Biochemist: How does a binder grip a patch where charged arginines and exposed backbone, all comfortable in water, sit beside an aromatic ring? That is the problem at this site on dolichol monophosphate mannose synthase from Enterobacteriaceae.

The target sequence is: MTNKDKILYFILKTPIPCRTSDIAVHFGLTAYQARYYLLCLEKEGKISRSPLRRGTPVLWKAEEHEKPWGSH

The starting minibinder, 94 residues long, is: SELERKIENLGMDIGYLIVNDQDVEGAKEAVRRFFSQNPEFGLSSESVEKIADKVVEIAEEVRKEGIYGYIDSEEFKSVVRKILRFIRKVVKEQ

This is the structural model for those sequences.
């Protein structure tokens, strides 16, 4: 599995949306490296980032169609 | 040098976290991890926390100026340079 695939799997298995720094720490990556993969997954439509809110970090979550039993 | 390259990479990481993600706590954690993993810099815990505190200060300036989601502008580069200048100052003082 590629790092991108592992990151997607981790996000799918995690019940709470993740910070970029959470991904970096979990996979032993720099924040830059983690962001690279997250942007790739976002571009592919597999994850999305939370709307920017003043004073809260950006969070990444899997798109509904990637989840085992998401409603649409 | 290799050590200078590591510092530059840290500054970029901090910049991405505070500018793109509003992740001030993650940025502080990154500072602490970096110097823990690179003991050859010889920084005391107090010096590392000075850097973390400066990151908080810079992050507040970023928040006030509304610099979100922005990657390759002169404002982003200025943020990174400010971070790097302070890190280098603390490292030289040790």

Structural biologist: Every structure and binding outcome here is a computer prediction, not a measurement. Each step is compared with the parent sequence, meaning the best design so far.

Biochemist: Take D13->P + D21->S, both in the binder's first helix. What do those aspartates do?

Structural biologist: D13 rests against target T30 and A31 and hydrogen-bonds to the backbone of A31 and Y32. D21 forms a salt bridge with target R35, hydrogen-bonds to T20, and meets V58 through packing and a backbone hydrogen bond. The variant is predicted to bind far worse, with no reliable placement. Both carboxylates are gone, and proline may also distort the helix.

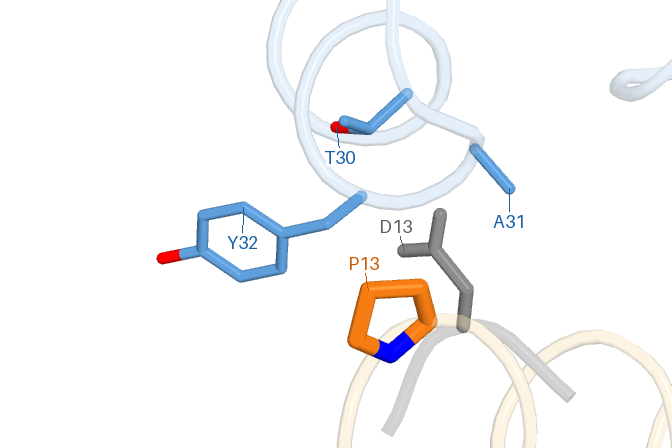
D13->P is overlaid on the parent's pose near target T30, A31 and Y32, with the old side chain gray, the new orange and target residues blue. In every panel, a dashed line is a polar contact in that particular model; the text follows the consensus of the predictions, so the two can differ.

Biochemist: What about N20->D + D23->E?

Structural biologist: N20, in the first helix, leans on target R35. D23, in the following loop, packs and pairs its charge with target R19 and hydrogen-bonds to target S21. This step badly underperforms in silico, leaving the binding geometry uncertain. Added negative charge is apparently not enough; the longer glutamate may misplace its carboxylate, though either substitution could be responsible.

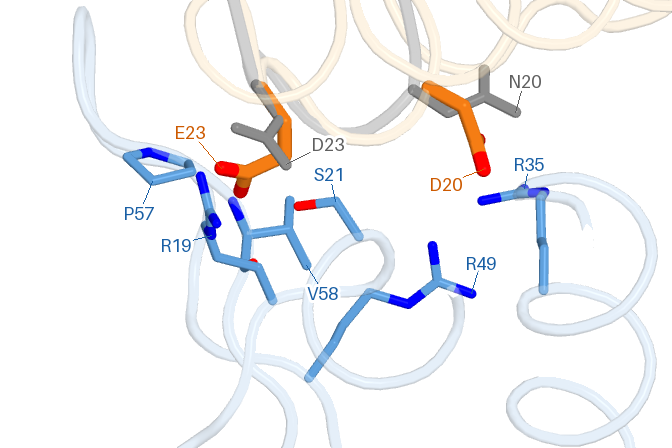
N20->D + D23->E is overlaid on the parent's pose near target R19, S21 and R35.

Biochemist: And Y16->T + Q22->D?

Structural biologist: Y16, in the first helix, lies against target Y32, while loop residue Q22 hydrogen-bonds to the target backbone at R53, G55 and T56. The pair is predicted to be tolerated, without gain, and is not kept. T16 touches target A31 and R35, D22 bonds only to G55, and binder D23 loses its bond to target S21. Binder M12 now meets target Y32, perhaps offsetting the losses.

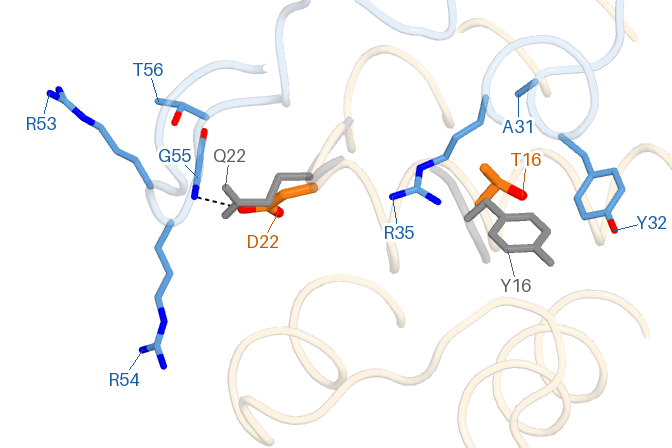
Y16->T + Q22->D appears with target A31, Y32, R35 and R53 through T56.

Biochemist: How does D21->L + E25->N fare?

Structural biologist: D21 links target T20, R35 and V58, whereas E25, in the second helix, only grazes target R19. The result is far inferior by the score, with no trustworthy pose. Leucine can make neither a salt bridge nor a side-chain hydrogen bond, so it is the likelier cause.

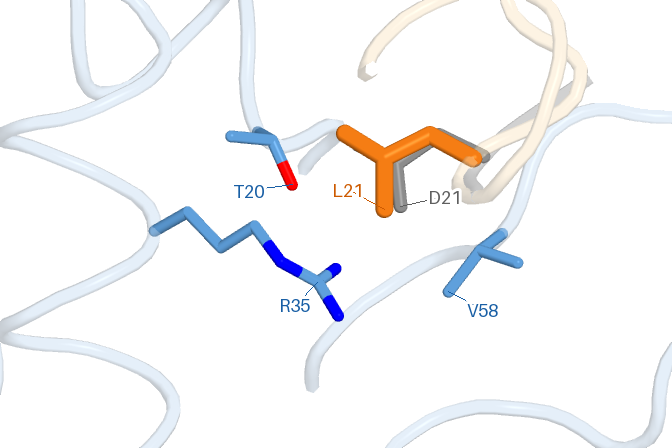
D21->L is superimposed on the parent's pose beside target T20, R35 and V58.

Biochemist: What happens with Y16->Q + N20->Q?

Structural biologist: The old residues pack against target Y32 and R35, respectively. This variant is predicted to bind better and becomes the parent sequence. Q16 touches both of those target residues and hydrogen-bonds to the A31 backbone, while Q20 adds a hydrogen bond to its packing with R35. Glutamine's reach and polar tip plausibly help, but the credit cannot be divided.

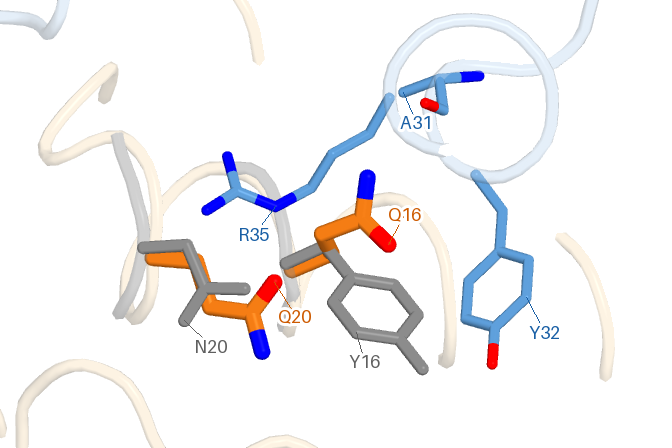
Y16->Q + N20->Q is shown with target A31, Y32 and R35.

Biochemist: With those glutamines in place, what of D13->S + D21->S?

Structural biologist: D13 holds the target backbone at A31 and Y32, and D21 engages target T20, R35 and V58. The pair is predicted to be severely damaging, and no dependable complex emerges. With no proline involved, this suggests that at least one aspartate needs more charge or reach than serine offers.

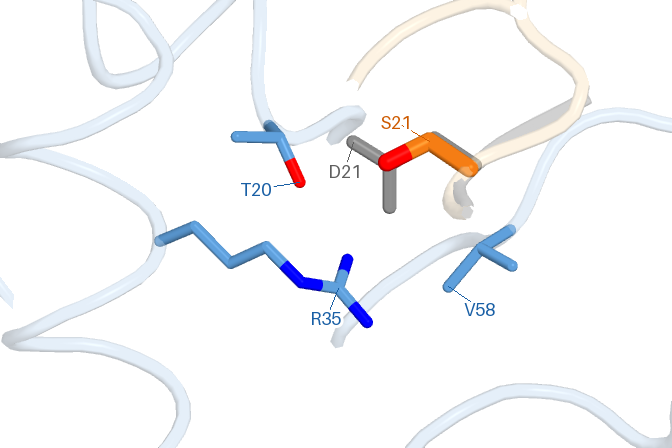
D21->S is laid over the parent's pose beside target T20, R35 and V58.

Biochemist: And Q16->M + D23->Y?

Structural biologist: Q16 contacts target A31, Y32 and R35; D23 bonds to target R19 and S21 and touches P57. Predicted binding is much worse, and the new contacts are unresolved. A bulky, neutral tyrosine probably suits the aspartate's niche poorly, although methionine may contribute.

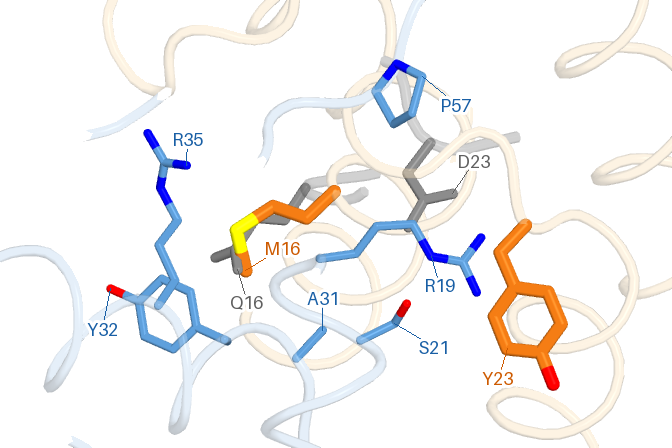
Q16->M + D23->Y appears with target R19, S21, A31, Y32, R35 and P57.

Biochemist: What does E29->T + R63->F do?

Structural biologist: E29, in the second helix, forms a salt bridge with target R19. R63, in the third, skims target R54 and G55. The variant is level by the score, so the parent sequence stays. T29 just brushes target V25, while F63 lies against target G55 and makes a backbone hydrogen bond with R54. Binder Q22, D23 and R33 gain packing with target R54, R19 and V25, respectively, though D23 leaves P57. The lost salt bridge seems dispensable or compensated.

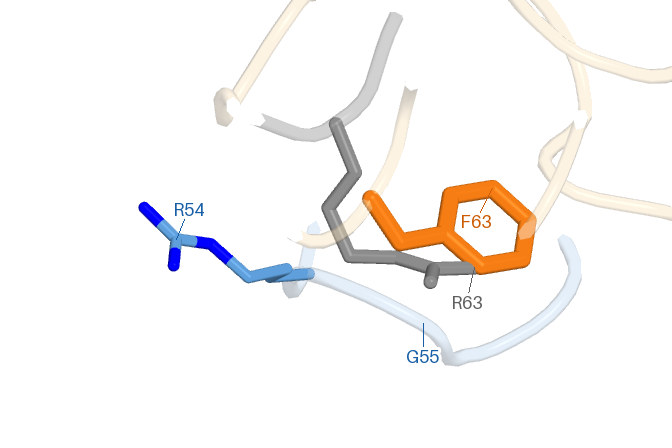
R63->F is shown beside target R54 and G55.

Biochemist: How about Q22->Y + R33->E?

Structural biologist: Q22 touches target L52 and bonds to the backbone of R53, G55 and T56. R33, in the second helix, scarcely reaches target V25. This step underperforms heavily in silico and cannot be placed with confidence. Tyrosine may not reproduce the amide's fit to the target loop, but the charge reversal could matter too.

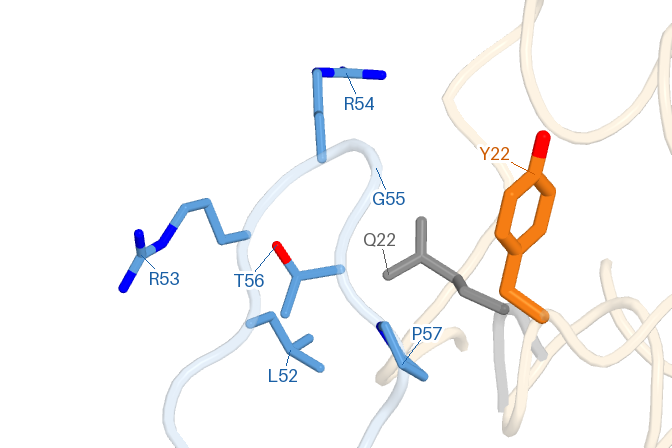
Q22->Y appears beside target L52 through P57.

Biochemist: And Q22->K + R33->F, at the same positions?

Structural biologist: The same loop bonds and marginal contact with target V25 are at stake. The variant is predicted to bind far worse, with no clear arrangement. Lysine cannot accept hydrogen bonds through its charged tip and may be repelled by target R53 and R54, although phenylalanine's share is unknown.

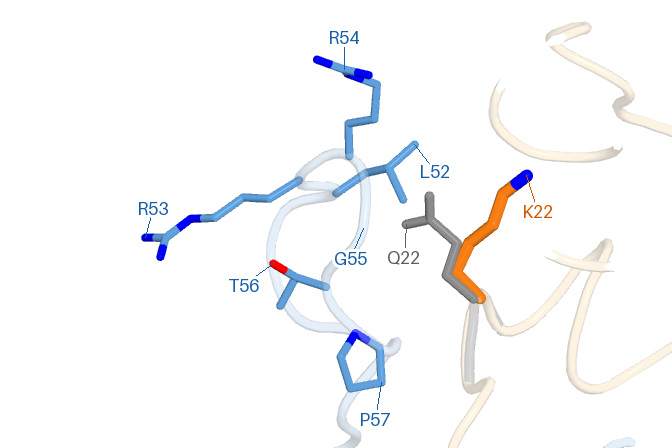
Q22->K is overlaid on the parent's pose along target L52 through P57.

Biochemist: What follows from Q16->D + D21->N?

Structural biologist: Both old residues contact target R35, with Q16 also bonding to target A31 and D21 to T20 and V58. The pair is predicted to be highly damaging, and its pose is uncertain. Asparagine keeps aspartate's size without its charge, hinting that the salt bridge matters and that an acid at binder position 16 cannot replace it. That acid might also be harmful itself.

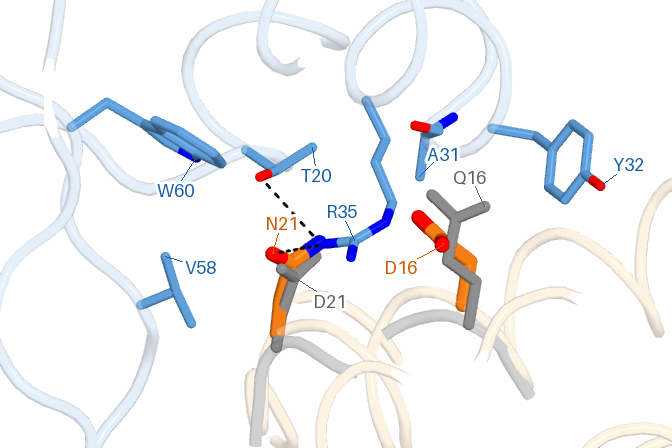
Q16->D + D21->N is shown with target T20, A31, Y32, R35 and V58.

Biochemist: What about D23->L + E29->D?

Structural biologist: Both original acids pair with target R19. The variant is greatly inferior by the score and lacks a credible pose. Since an earlier variant tolerates losing E29, suspicion falls on leucine, which cannot supply D23's polar bonds.

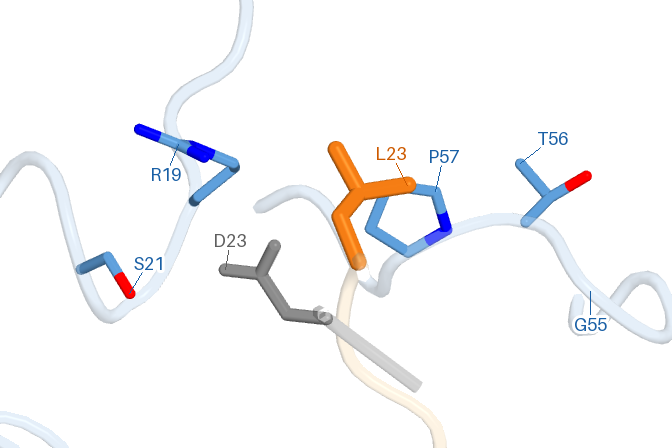
D23->L is superimposed on the parent's pose near target R19, S21 and P57.

Biochemist: And D23->P + E29->H?

Structural biologist: Again these are the partners of target R19, with D23 also contacting target S21 and P57. Predicted binding falls sharply, and no contacts can be assigned reliably. Removing both acids probably leaves R19 unpaired, and proline may reshape the binder's loop.

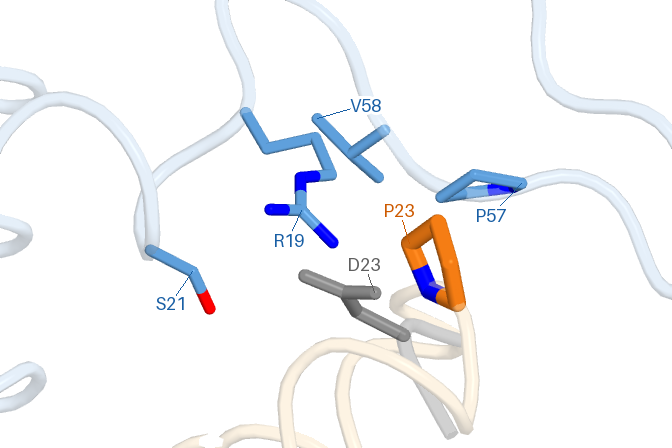
D23->P is laid over the parent's pose near target R19, S21, P57 and V58.

Biochemist: Suppose the step is D23->L + Y68->H?

Structural biologist: D23 holds target R19 and S21, while loop residue Y68 has only a glancing contact with target R54. This variant also underperforms by a wide margin in silico, without a settled pose. Binder E29 is intact here, so it seems unable to stand in for D23, assuming the histidine matters little.

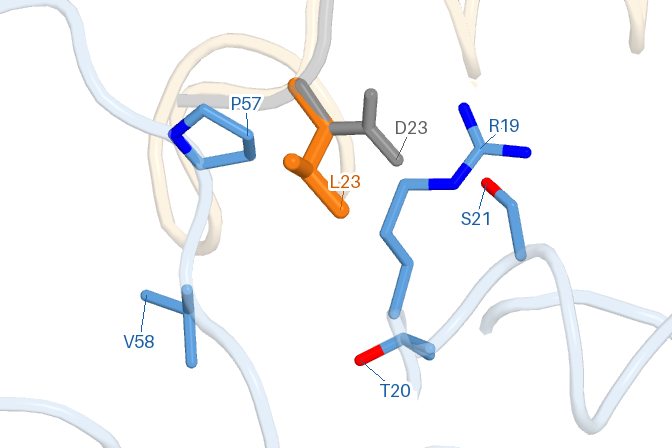
D23->L is overlaid on the parent's pose beside target R19, T20, S21, P57 and V58.

Biochemist: How does Q16->I + I71->M fare?

Structural biologist: Q16 bonds to the target's A31 backbone and touches Y32 and R35. I71, in a loop, has no consistent target contact. The variant strongly outperforms the parent sequence in silico and replaces it. I16 and M71 both pack against target Y32, and binder L17 gains contact with target S21. Nonpolar cover for the aromatic ring plausibly outweighs the lost hydrogen bond, though neither substitution is assessed alone.

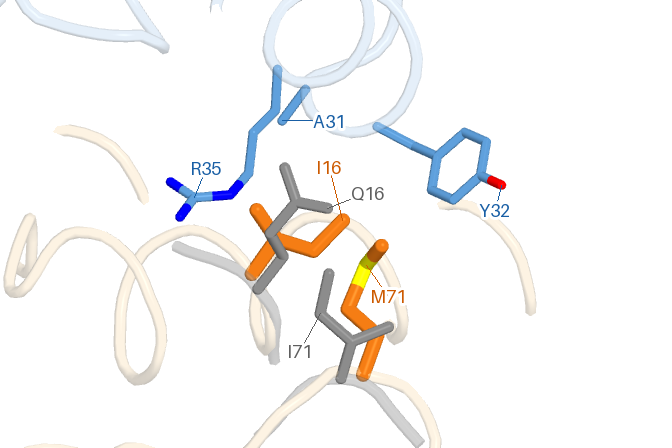
Q16->I + I71->M appears with target A31, Y32 and R35.

Biochemist: From that parent sequence, what does L3->K + I7->L do?

Structural biologist: Both lie in the first helix, without lasting target contacts. The substitutions are predicted to be tolerated but bring no gain and are dropped. Neither new residue engages the target, and added packing between binder Q22 and target R54 makes no evident difference.

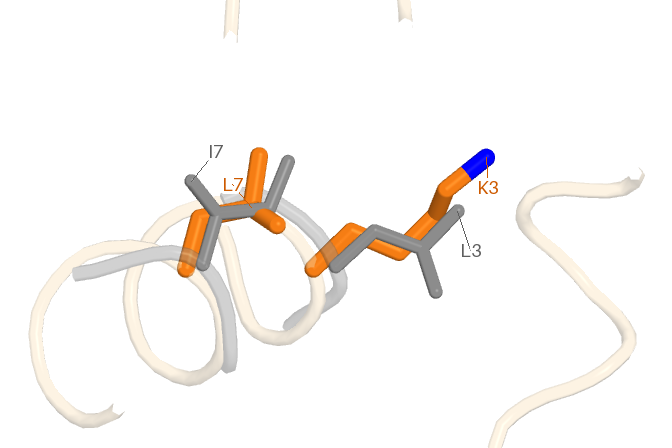
L3->K + I7->L is shown with no target residue near enough to draw.

Biochemist: And E61->K + S78->A?

Structural biologist: These sit in the third and fourth helices, off the interface. Predicted binding is about the same, and the parent sequence stands. Binder Q22 picks up packing with target L52 and R54, but the new residues stay out of contact, which probably explains the indifference.

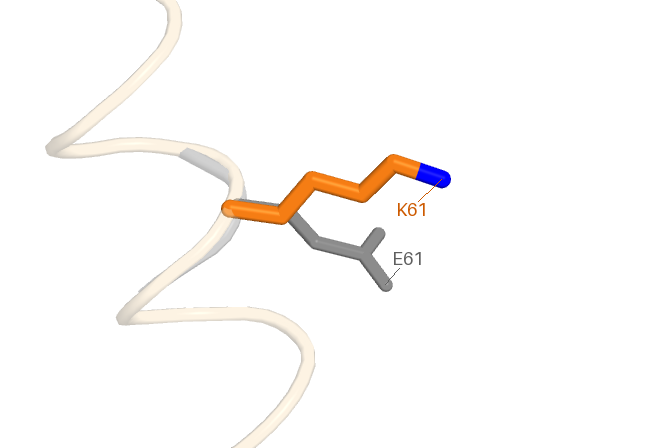
E61->K appears with no target residue in drawing range.

Biochemist: What of E2->L + G11->A?

Structural biologist: Neither of these first-helix residues steadily touches the target. The variant is comparable by the score and is not adopted. The replacements make no steady contact either, and alanine's usual preference for helices yields no apparent benefit.

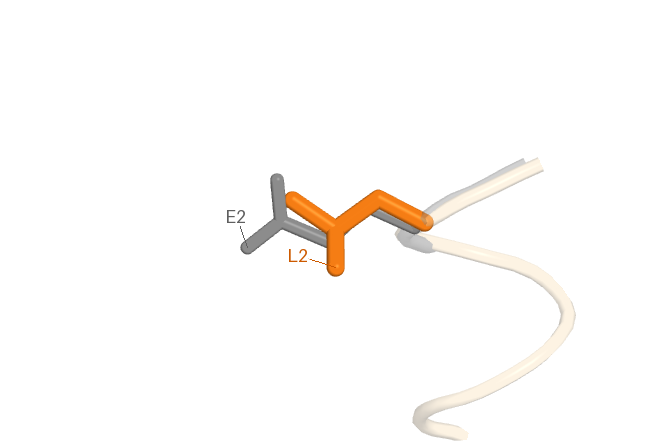
E2->L is shown without any nearby target residue.

Biochemist: Which design comes out best overall?

Structural biologist: The one carrying Y16->I + N20->Q + I71->M relative to the start. It is predicted to bind far better than the starting design, with a confidently modelled interface.

Its sequence is: SELERKIENLGMDIGILIVQDQDVEGAKEAVRRFFSQNPEFGLSSESVEKIADKVVEIAEEVRKEGIYGYMDSEEFKSVVRKILRFIRKVVKEQ

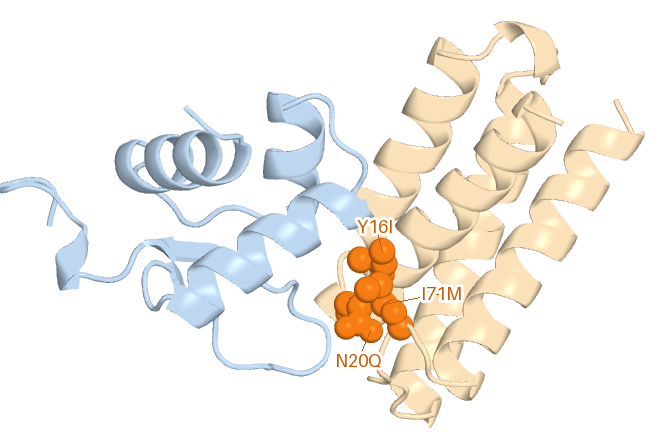
The whole final complex shows the target in pale blue, the binder in pale orange and side chains differing from the start as orange spheres.

Biochemist: So what does this target want from a binder?

Structural biologist: The predictions favor precisely placed polar groups alongside nonpolar packing. Keep short acids at binder position 21, for target T20 and R35, and position 23, for target R19 and S21. Keep D13 against the target backbone at A31 and Y32, although its importance is never separated from D21's. Binder Q22 suits the backbone of the target loop from R53 to T56, with aspartate tolerated in one pairing.

Around those bonds, the favored design sets hydrophobic I16 and M71 against target Y32, L17 against target S21 and A31, and the long, neutral Q20 against target R35. Binder E29 and R63 seem more negotiable, and substitutions that stay off the interface offer no predicted gain.

Because substitutions come in pairs, individual blame remains an inference. Still, the predictions argue against removing those aspartates' charges, lengthening D23, introducing proline at these contacts, or putting an aromatic or positive side chain at binder position 22.